# Changes to a minibinder against a Streptomyces DUF397 domain-containing protein

The target was a DUF397 domain-containing protein from Streptomyces.

Target sequence: MNKKVDLTNAAWAKSELSNGSDNCLEVAFVDGVVALRDSVDVGDPAAQVLIVSRKDYELFTASVRAGQADLLP

Starting binder sequence: DGDDGELMDAETRRYLRLAKKVAKKLLKLSPSARVRRRMRRAVNKAKTLNQLERVFERGARRDEGAMRAMGRMLLEIVRQYKAEKRAAAQ

All structures and outcomes described here were predicted by computation, and none was measured in an experiment.

## Round 1: P31W and I77F

The predicted effect of P31W with I77F was negative, and the starting design was retained. Binder I77, in helix 4, had rested against target L50 and V52, while loop residue P31 only grazed target Q68. The variant could not be placed reliably on the target. Either aromatic ring may have been too bulky for its site.

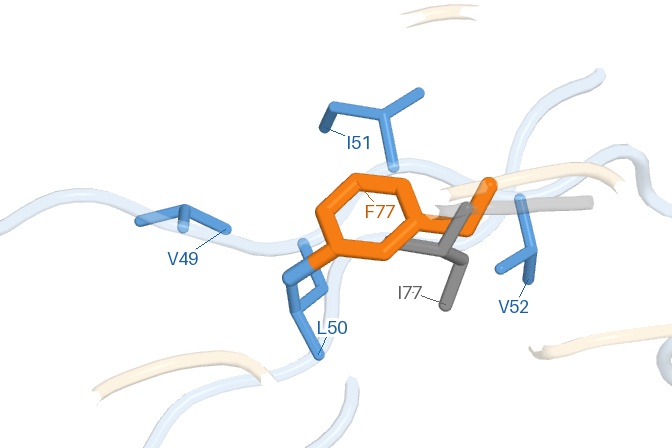
Binder change I77F, with the old side chain in gray, the new one in orange, and target V49, L50, I51 and V52 in blue. The close-ups each come from a single predicted structure, whose polar contacts are dashed; some don't hold up in repeat predictions, and the text doesn't count them.

## Round 2: L18D and K25S

Together, L18D and K25S in helix 1 were expected to reduce affinity and were dropped. Binder L18 had packed against target Q48, V49 and L50. Binder K25 had lain along target N23, C24 and L25, hydrogen bonding to the N23 backbone. No dependable complex emerged, possibly because aspartate put a charge on a largely nonpolar patch while serine was too short to replace the lysine's contacts.

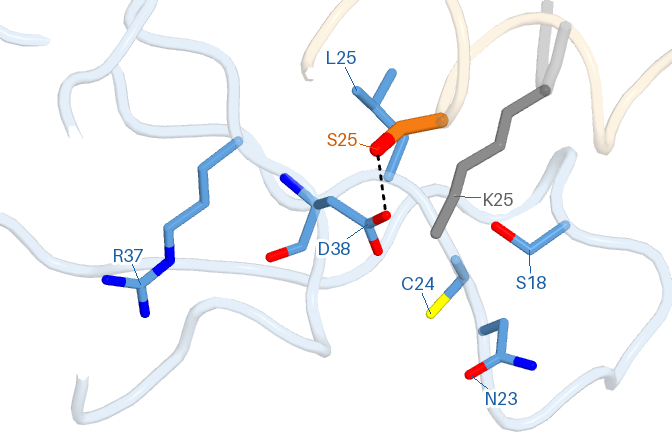
Binder change K25S beside target N23, C24, L25 and D38.

## Round 3: V22I, K25D and E76R

The combination of V22I, K25D and E76R was predicted to be helpful and became the best design so far. In helix 1, binder I22 kept the valine's contacts with target L25 and L50 and also reached L36 and R37. Binder D25 gave up the lysine's hydrogen bond and met only target L25, while binder K21 gained packing against target D38. In helix 4, R76 formed a salt bridge with target D56, replacing a like charge with an opposite one. Fuller packing and better charge pairing were both plausible causes.

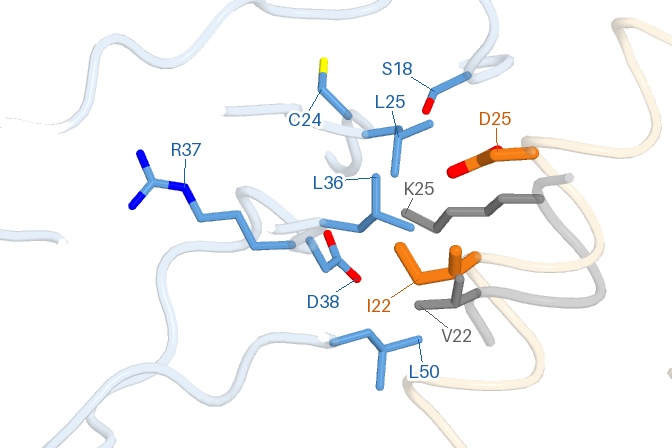
Binder changes K25D and V22I with target L25, L36, R37 and L50.

## Round 4: L18I and G65Y

L18I with G65Y had a strongly negative predicted effect, so neither was kept. Binder L18 had covered target Q48, V49 and L50, and loop residue G65 had skimmed target S63. The variant's placement was uncertain. Isoleucine branches closer to the backbone and may have fitted poorly, or the loop may have needed the flexibility of glycine.

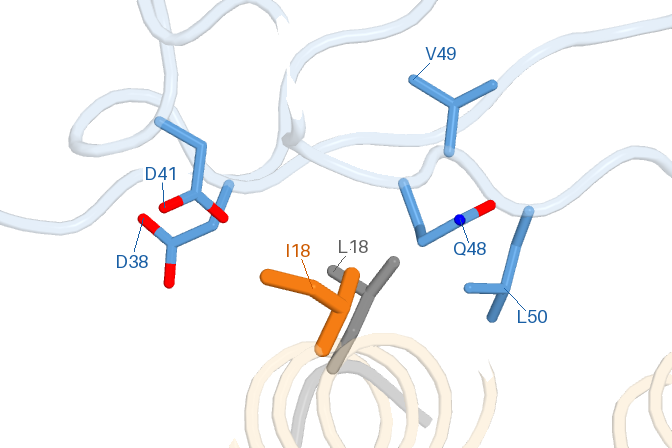
Binder change L18I near target Q48, V49 and L50.

## Round 5: K28R

K28R was predicted to be harmless but offered no advantage and was not adopted. Binder K28, in helix 1, had only brushed target L17. Arginine added equally faint contacts with target S18, N19 and S21, while binder P31 lost its packing against target L71. This suggested a peripheral position where either positive side chain served equally well.

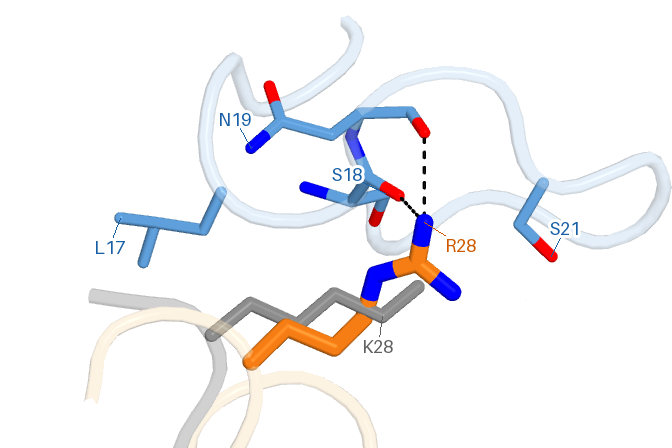
Binder change K28R alongside target L17, S18, N19 and S21.

## Round 6: L18K

On its own, L18K was expected to reduce affinity, and leucine stayed. The lysine left target Q48, V49 and L50 and formed a salt bridge with target D41, and binder I22 lost contact with target L25. The new charge pair apparently did not repay the loss of nonpolar packing along helix 1.

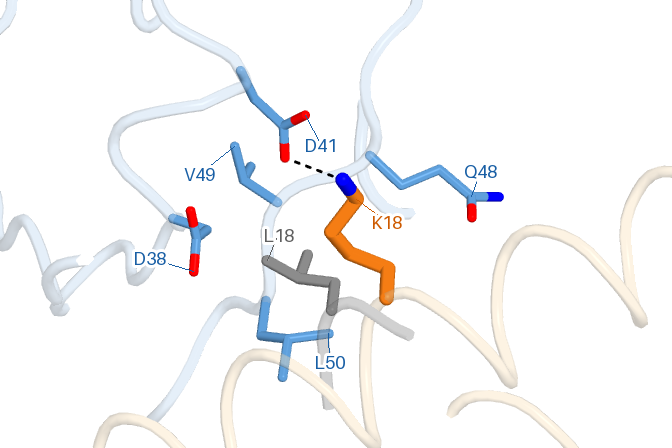
Binder change L18K with target D41, Q48, V49 and L50.

## Round 7: A19L and I22M

Pairing A19L with I22M in helix 1 was predicted to be very harmful, and both were discarded. Binder I22 had nestled among target L25, L36, R37 and L50, with binder A19 at the edge of that L50. No convincing bound arrangement was found. Longer side chains here may have held the helix away from the target's strands.

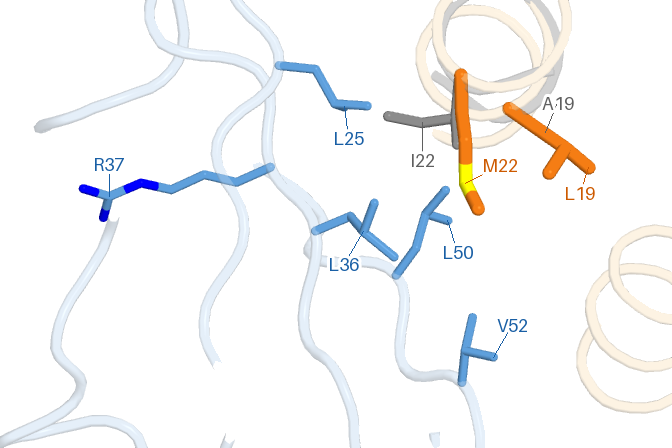
Binder changes I22M and A19L near target L25, L36, R37 and L50.

## Round 8: I22Y and K28M

A large reduction in affinity was expected from I22Y with K28M, and the best design so far stood. The new contacts could not be established. Because binder K28 had scarcely met target L17, the likelier cause was a large, polar-tipped tyrosine in the space that binder I22 had filled between target L25, L36 and L50.

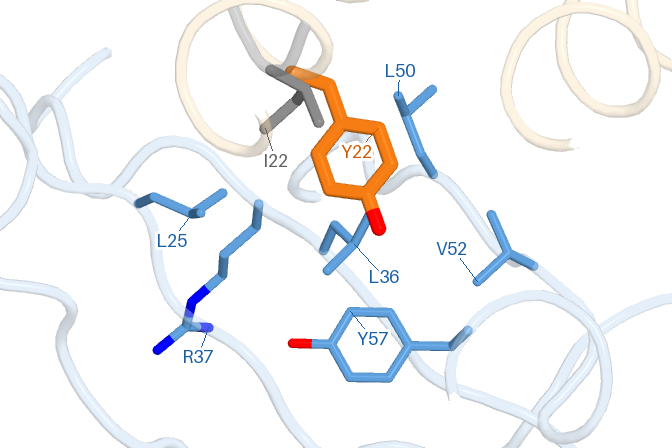
Binder change I22Y, laid onto the earlier design's pose, with target L25, L36, L50 and Y57.

## Round 9: L29D

The single change L29D had a strongly negative predicted effect and was rejected. Binder L29, at the end of helix 1, had sat against target L17, F60 and V64, and the variant had no well-defined position on the target. Burying a carboxylate among these hydrophobic residues would strip it of water without supplying a partner, which probably explained the result.

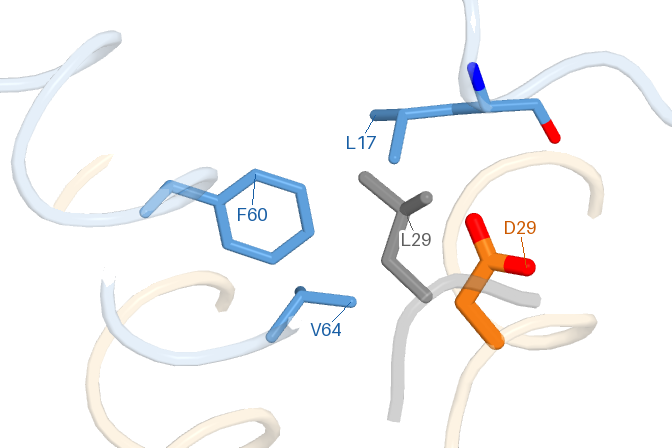
Binder change L29D facing target L17, F60 and V64.

## Round 10: D25R

D25R was predicted to be harmful, so aspartate remained in helix 1. Binder D25 had contacted only target L25, whereas arginine also hydrogen bonded to target N23 and formed a salt bridge with target D38. Binder Y15 gained packing against target Q48, and binder K21 lost its packing against D38. The richer contacts did not explain the outcome, although competition with K21 was one possibility.

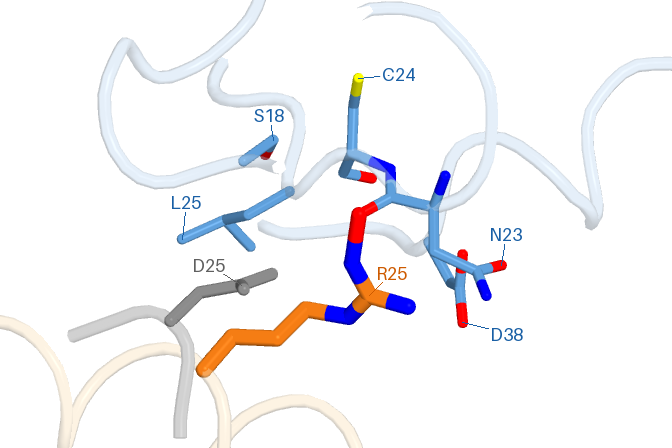
Binder change D25R with target N23, L25 and D38.

## Round 11: R14G, M73R and R76K

Combined, R14G, M73R and R76K were expected to reduce affinity sharply, and none was carried forward. In helix 4, binder M73 had lain among target V52, D56, Y57 and F60, beside the salt bridge from binder R76 to D56. Binder R14 had only grazed target Q48. With no reliable complex to inspect, a charge in the methionine's mostly hydrophobic site was the main suspect, though glycine could also have destabilized helix 1.

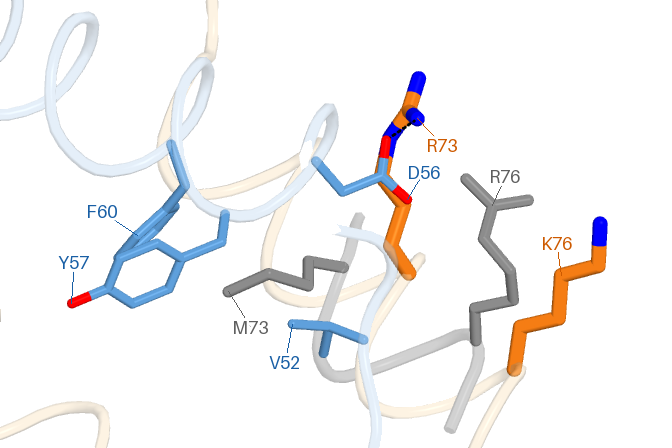
Binder changes M73R and R76K near target V52, D56, Y57 and F60.

## Round 12: D25E and S30L

The predicted effect of D25E with S30L was positive, and both entered the best design so far. Binder E25 leaned on target L25 as the aspartate had. In the loop, binder L30 made glancing contact with target F60, where serine had had no steady partner, and binder P31 lost its packing against target L71. These small shifts did not clearly explain the gain.

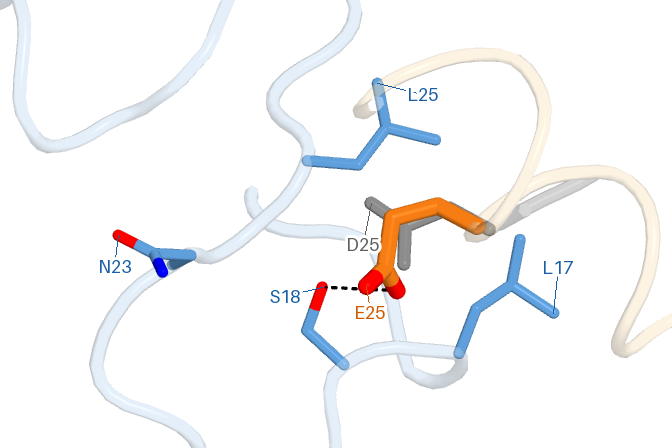
Binder change D25E beside target L17, S18, N23 and L25.

## Round 13: I77A

I77A was expected to enhance affinity and was kept. In helix 4, alanine retained the isoleucine's contact with target L50 but not with V52. Binder R14, L18 and L74 gained packing against target A46, R37 and L50, respectively, while binder Y15 lost a backbone hydrogen bond to target Q48. The smaller side chain may have let both helices settle more favorably against the target.

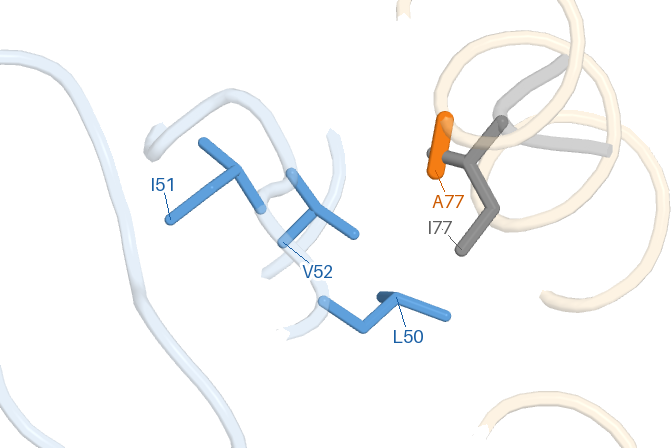
Binder change I77A with target L50, I51 and V52.

## Round 14: E25D, L26F and K28L

As a group, E25D, L26F and K28L in helix 1 were predicted to be helpful, and all were carried forward. Binder L26 had reached only target F60, whereas F26 spanned target L17, L25, L36 and F60. Binder D25 and L28 made only marginal contacts. The salt bridge from binder K21 to target D38 was lost, as was packing by binder A69 and L74 against target L59 and L50. Better filling of the hydrophobic surface by the ring was the likeliest benefit, but L26F was not tested alone.

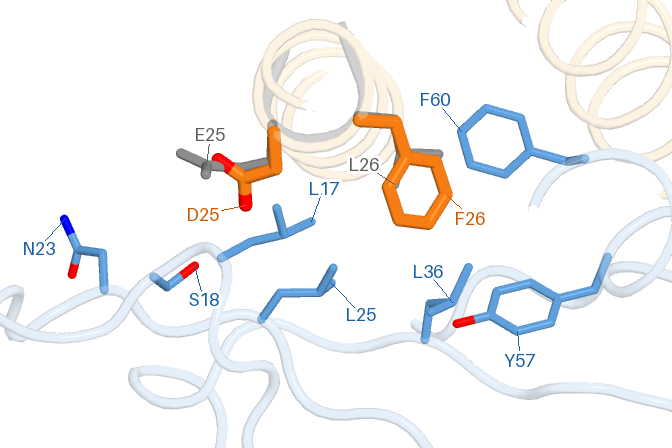
Binder changes L26F and E25D with target L17, L25, L36 and F60.

## Round 15: I22V

The predicted effect of I22V was neutral, and isoleucine stayed. Valine met the same target residues, L25, L36 and L50. Binder F26 lost contact with target L25, but binder K21 and D25 picked it up, and D25 hydrogen bonded to target S18. In this setting, either branched side chain seemed adequate.

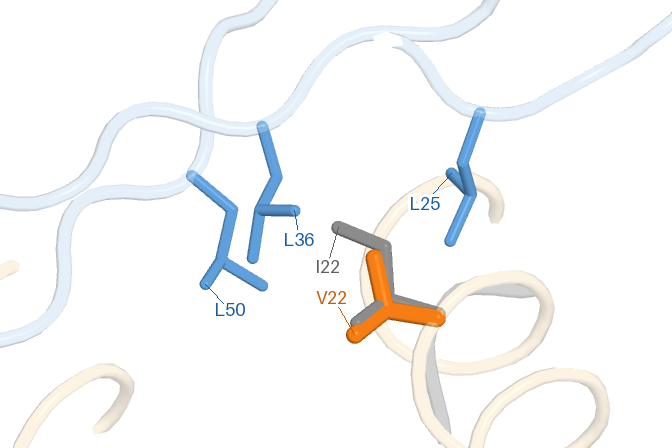
Binder change I22V among target L25, L36 and L50.

## Round 16: F26Y, R72H and A77R

F26Y, R72H and A77R together were predicted to be very harmful and were set aside. Binder F26 had occupied the site formed by target L17, L25, L36 and F60. In helix 4, A77 had rested on target L50 and R72 had skimmed target D56. The variant yielded no trustworthy complex, perhaps because of a buried hydroxyl at position 26 or a long, charged side chain at 77.

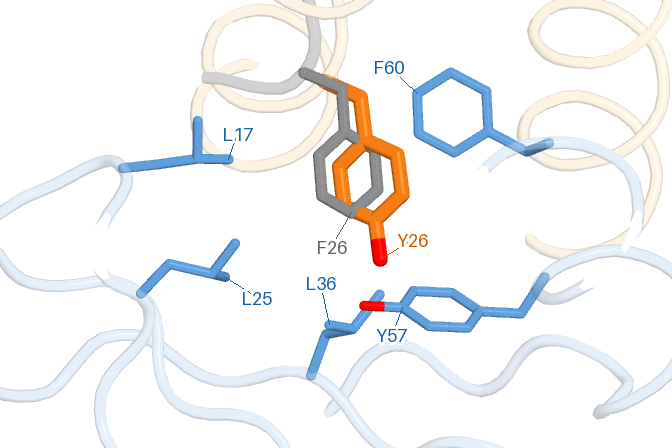
Binder change F26Y, laid onto the earlier design's pose, with target L17, L25, L36 and F60.

## Round 17: D25Y, L74Y and Y81H

Reduced affinity was expected from D25Y, L74Y and Y81H, so none was adopted. Binder Y25 and, in helix 4, Y74 turned faint contacts into packing against target L17 and L50, respectively. Binder H81, like the tyrosine before it, hardly met target Q48. Binder K21 regained its salt bridge, but A77 lost target L50. Y74 may have displaced the alanine, though the contacts gave no clear cause.

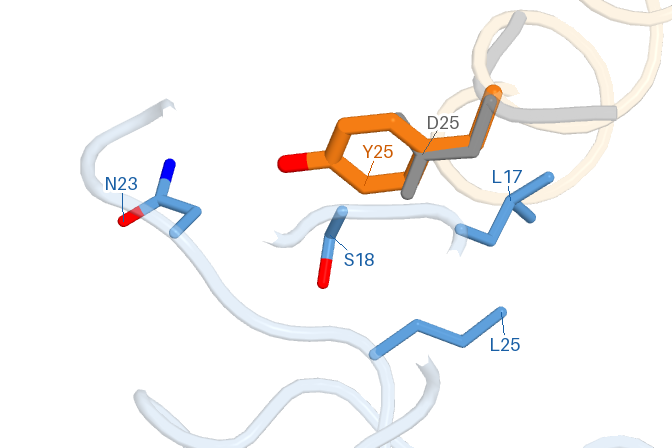
Binder change D25Y near target L17, S18, N23 and L25.

## Round 18: A19V, L29F and A66N

For A19V, L29F and A66N the predicted effect was negative, leaving the best design so far unchanged. Binder F29 kept target L17 and V64 but lost F60, and N66 in helix 4 kept target S63 but lost V64. Binder V19 stayed at the margin of target L50, which binder A77 no longer packed against. The larger residues appeared to fit less closely, despite a restored salt bridge from binder K21.

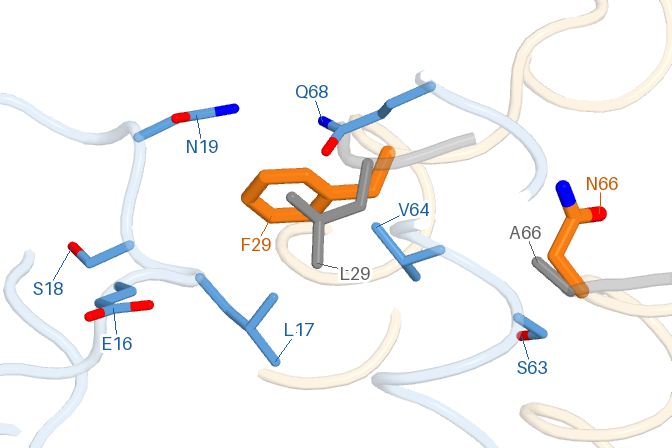
Binder changes L29F and A66N with target L17, S63 and V64.

## Round 19: L29V and A77L

L29V with A77L was predicted to be harmful and was not kept. The shorter binder V29 held target L17 and V64 but missed F60. Binder L77 reached target V52 as well as L50, and binder E11, Y15 and K21 gained polar contacts. However, binder R14 and L18 lost the packing against target A46 and R37 that had appeared with I77A, consistent with a cost of bulk at position 77.

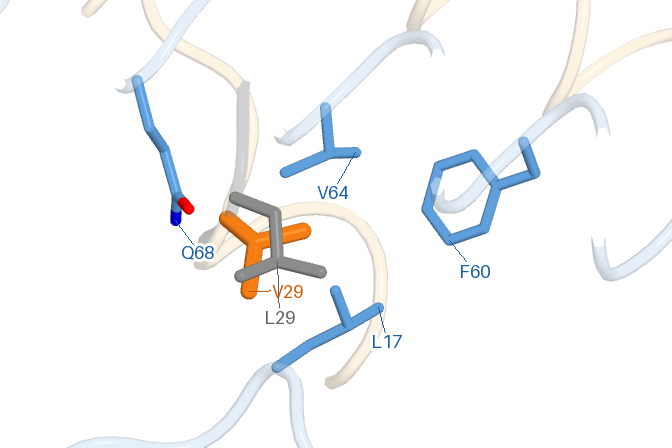
Binder change L29V facing target L17, F60 and V64.

## The design with V22I, K25D, L26F, K28L, S30L, E76R and I77A

The best design overall came from round 14. Relative to the start, the predicted effect of its combined changes was strongly positive, and its interface was modelled with confidence.

Final binder sequence: DGDDGELMDAETRRYLRLAKKIAKDFLLLLPSARVRRRMRRAVNKAKTLNQLERVFERGARRDEGAMRAMGRMLLRAVRQYKAEKRAAAQ

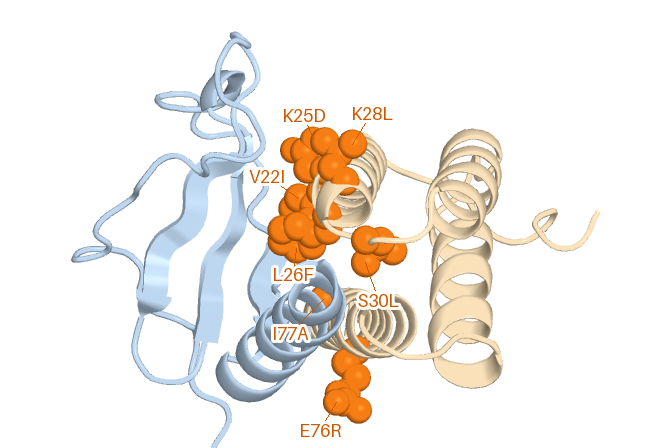
The whole final complex, with the target in pale blue, the binder in pale orange and side chains that differ from the start as orange spheres.

## What the predictions favored

The predictions favored a largely hydrophobic face on binder helices 1 and 4. Helix 1 did best with leucine at 18 against target Q48, V49 and L50, isoleucine or valine at 22 against target L25, L36 and L50, and leucine at 29 against target L17, F60 and V64. In helix 4, binder A66, A69, M70 and M73 covered the target helix around F60, and alanine was preferred to isoleucine at 77. Phenylalanine at 26 and an arginine at 76 paired with target D56 also suited the surface, although each arrived with other changes.

The predictions disfavored charge at binder positions 18 and 29, and arginine in place of aspartate at 25. Combined changes also argued, less directly, against larger residues at 22, 66 and 77, a hydroxyl on the ring at 26, and charge at 73. Extra salt bridges and hydrogen bonds did not reliably help, and the target appeared chiefly to reward nonpolar side chains sized to fit their sites.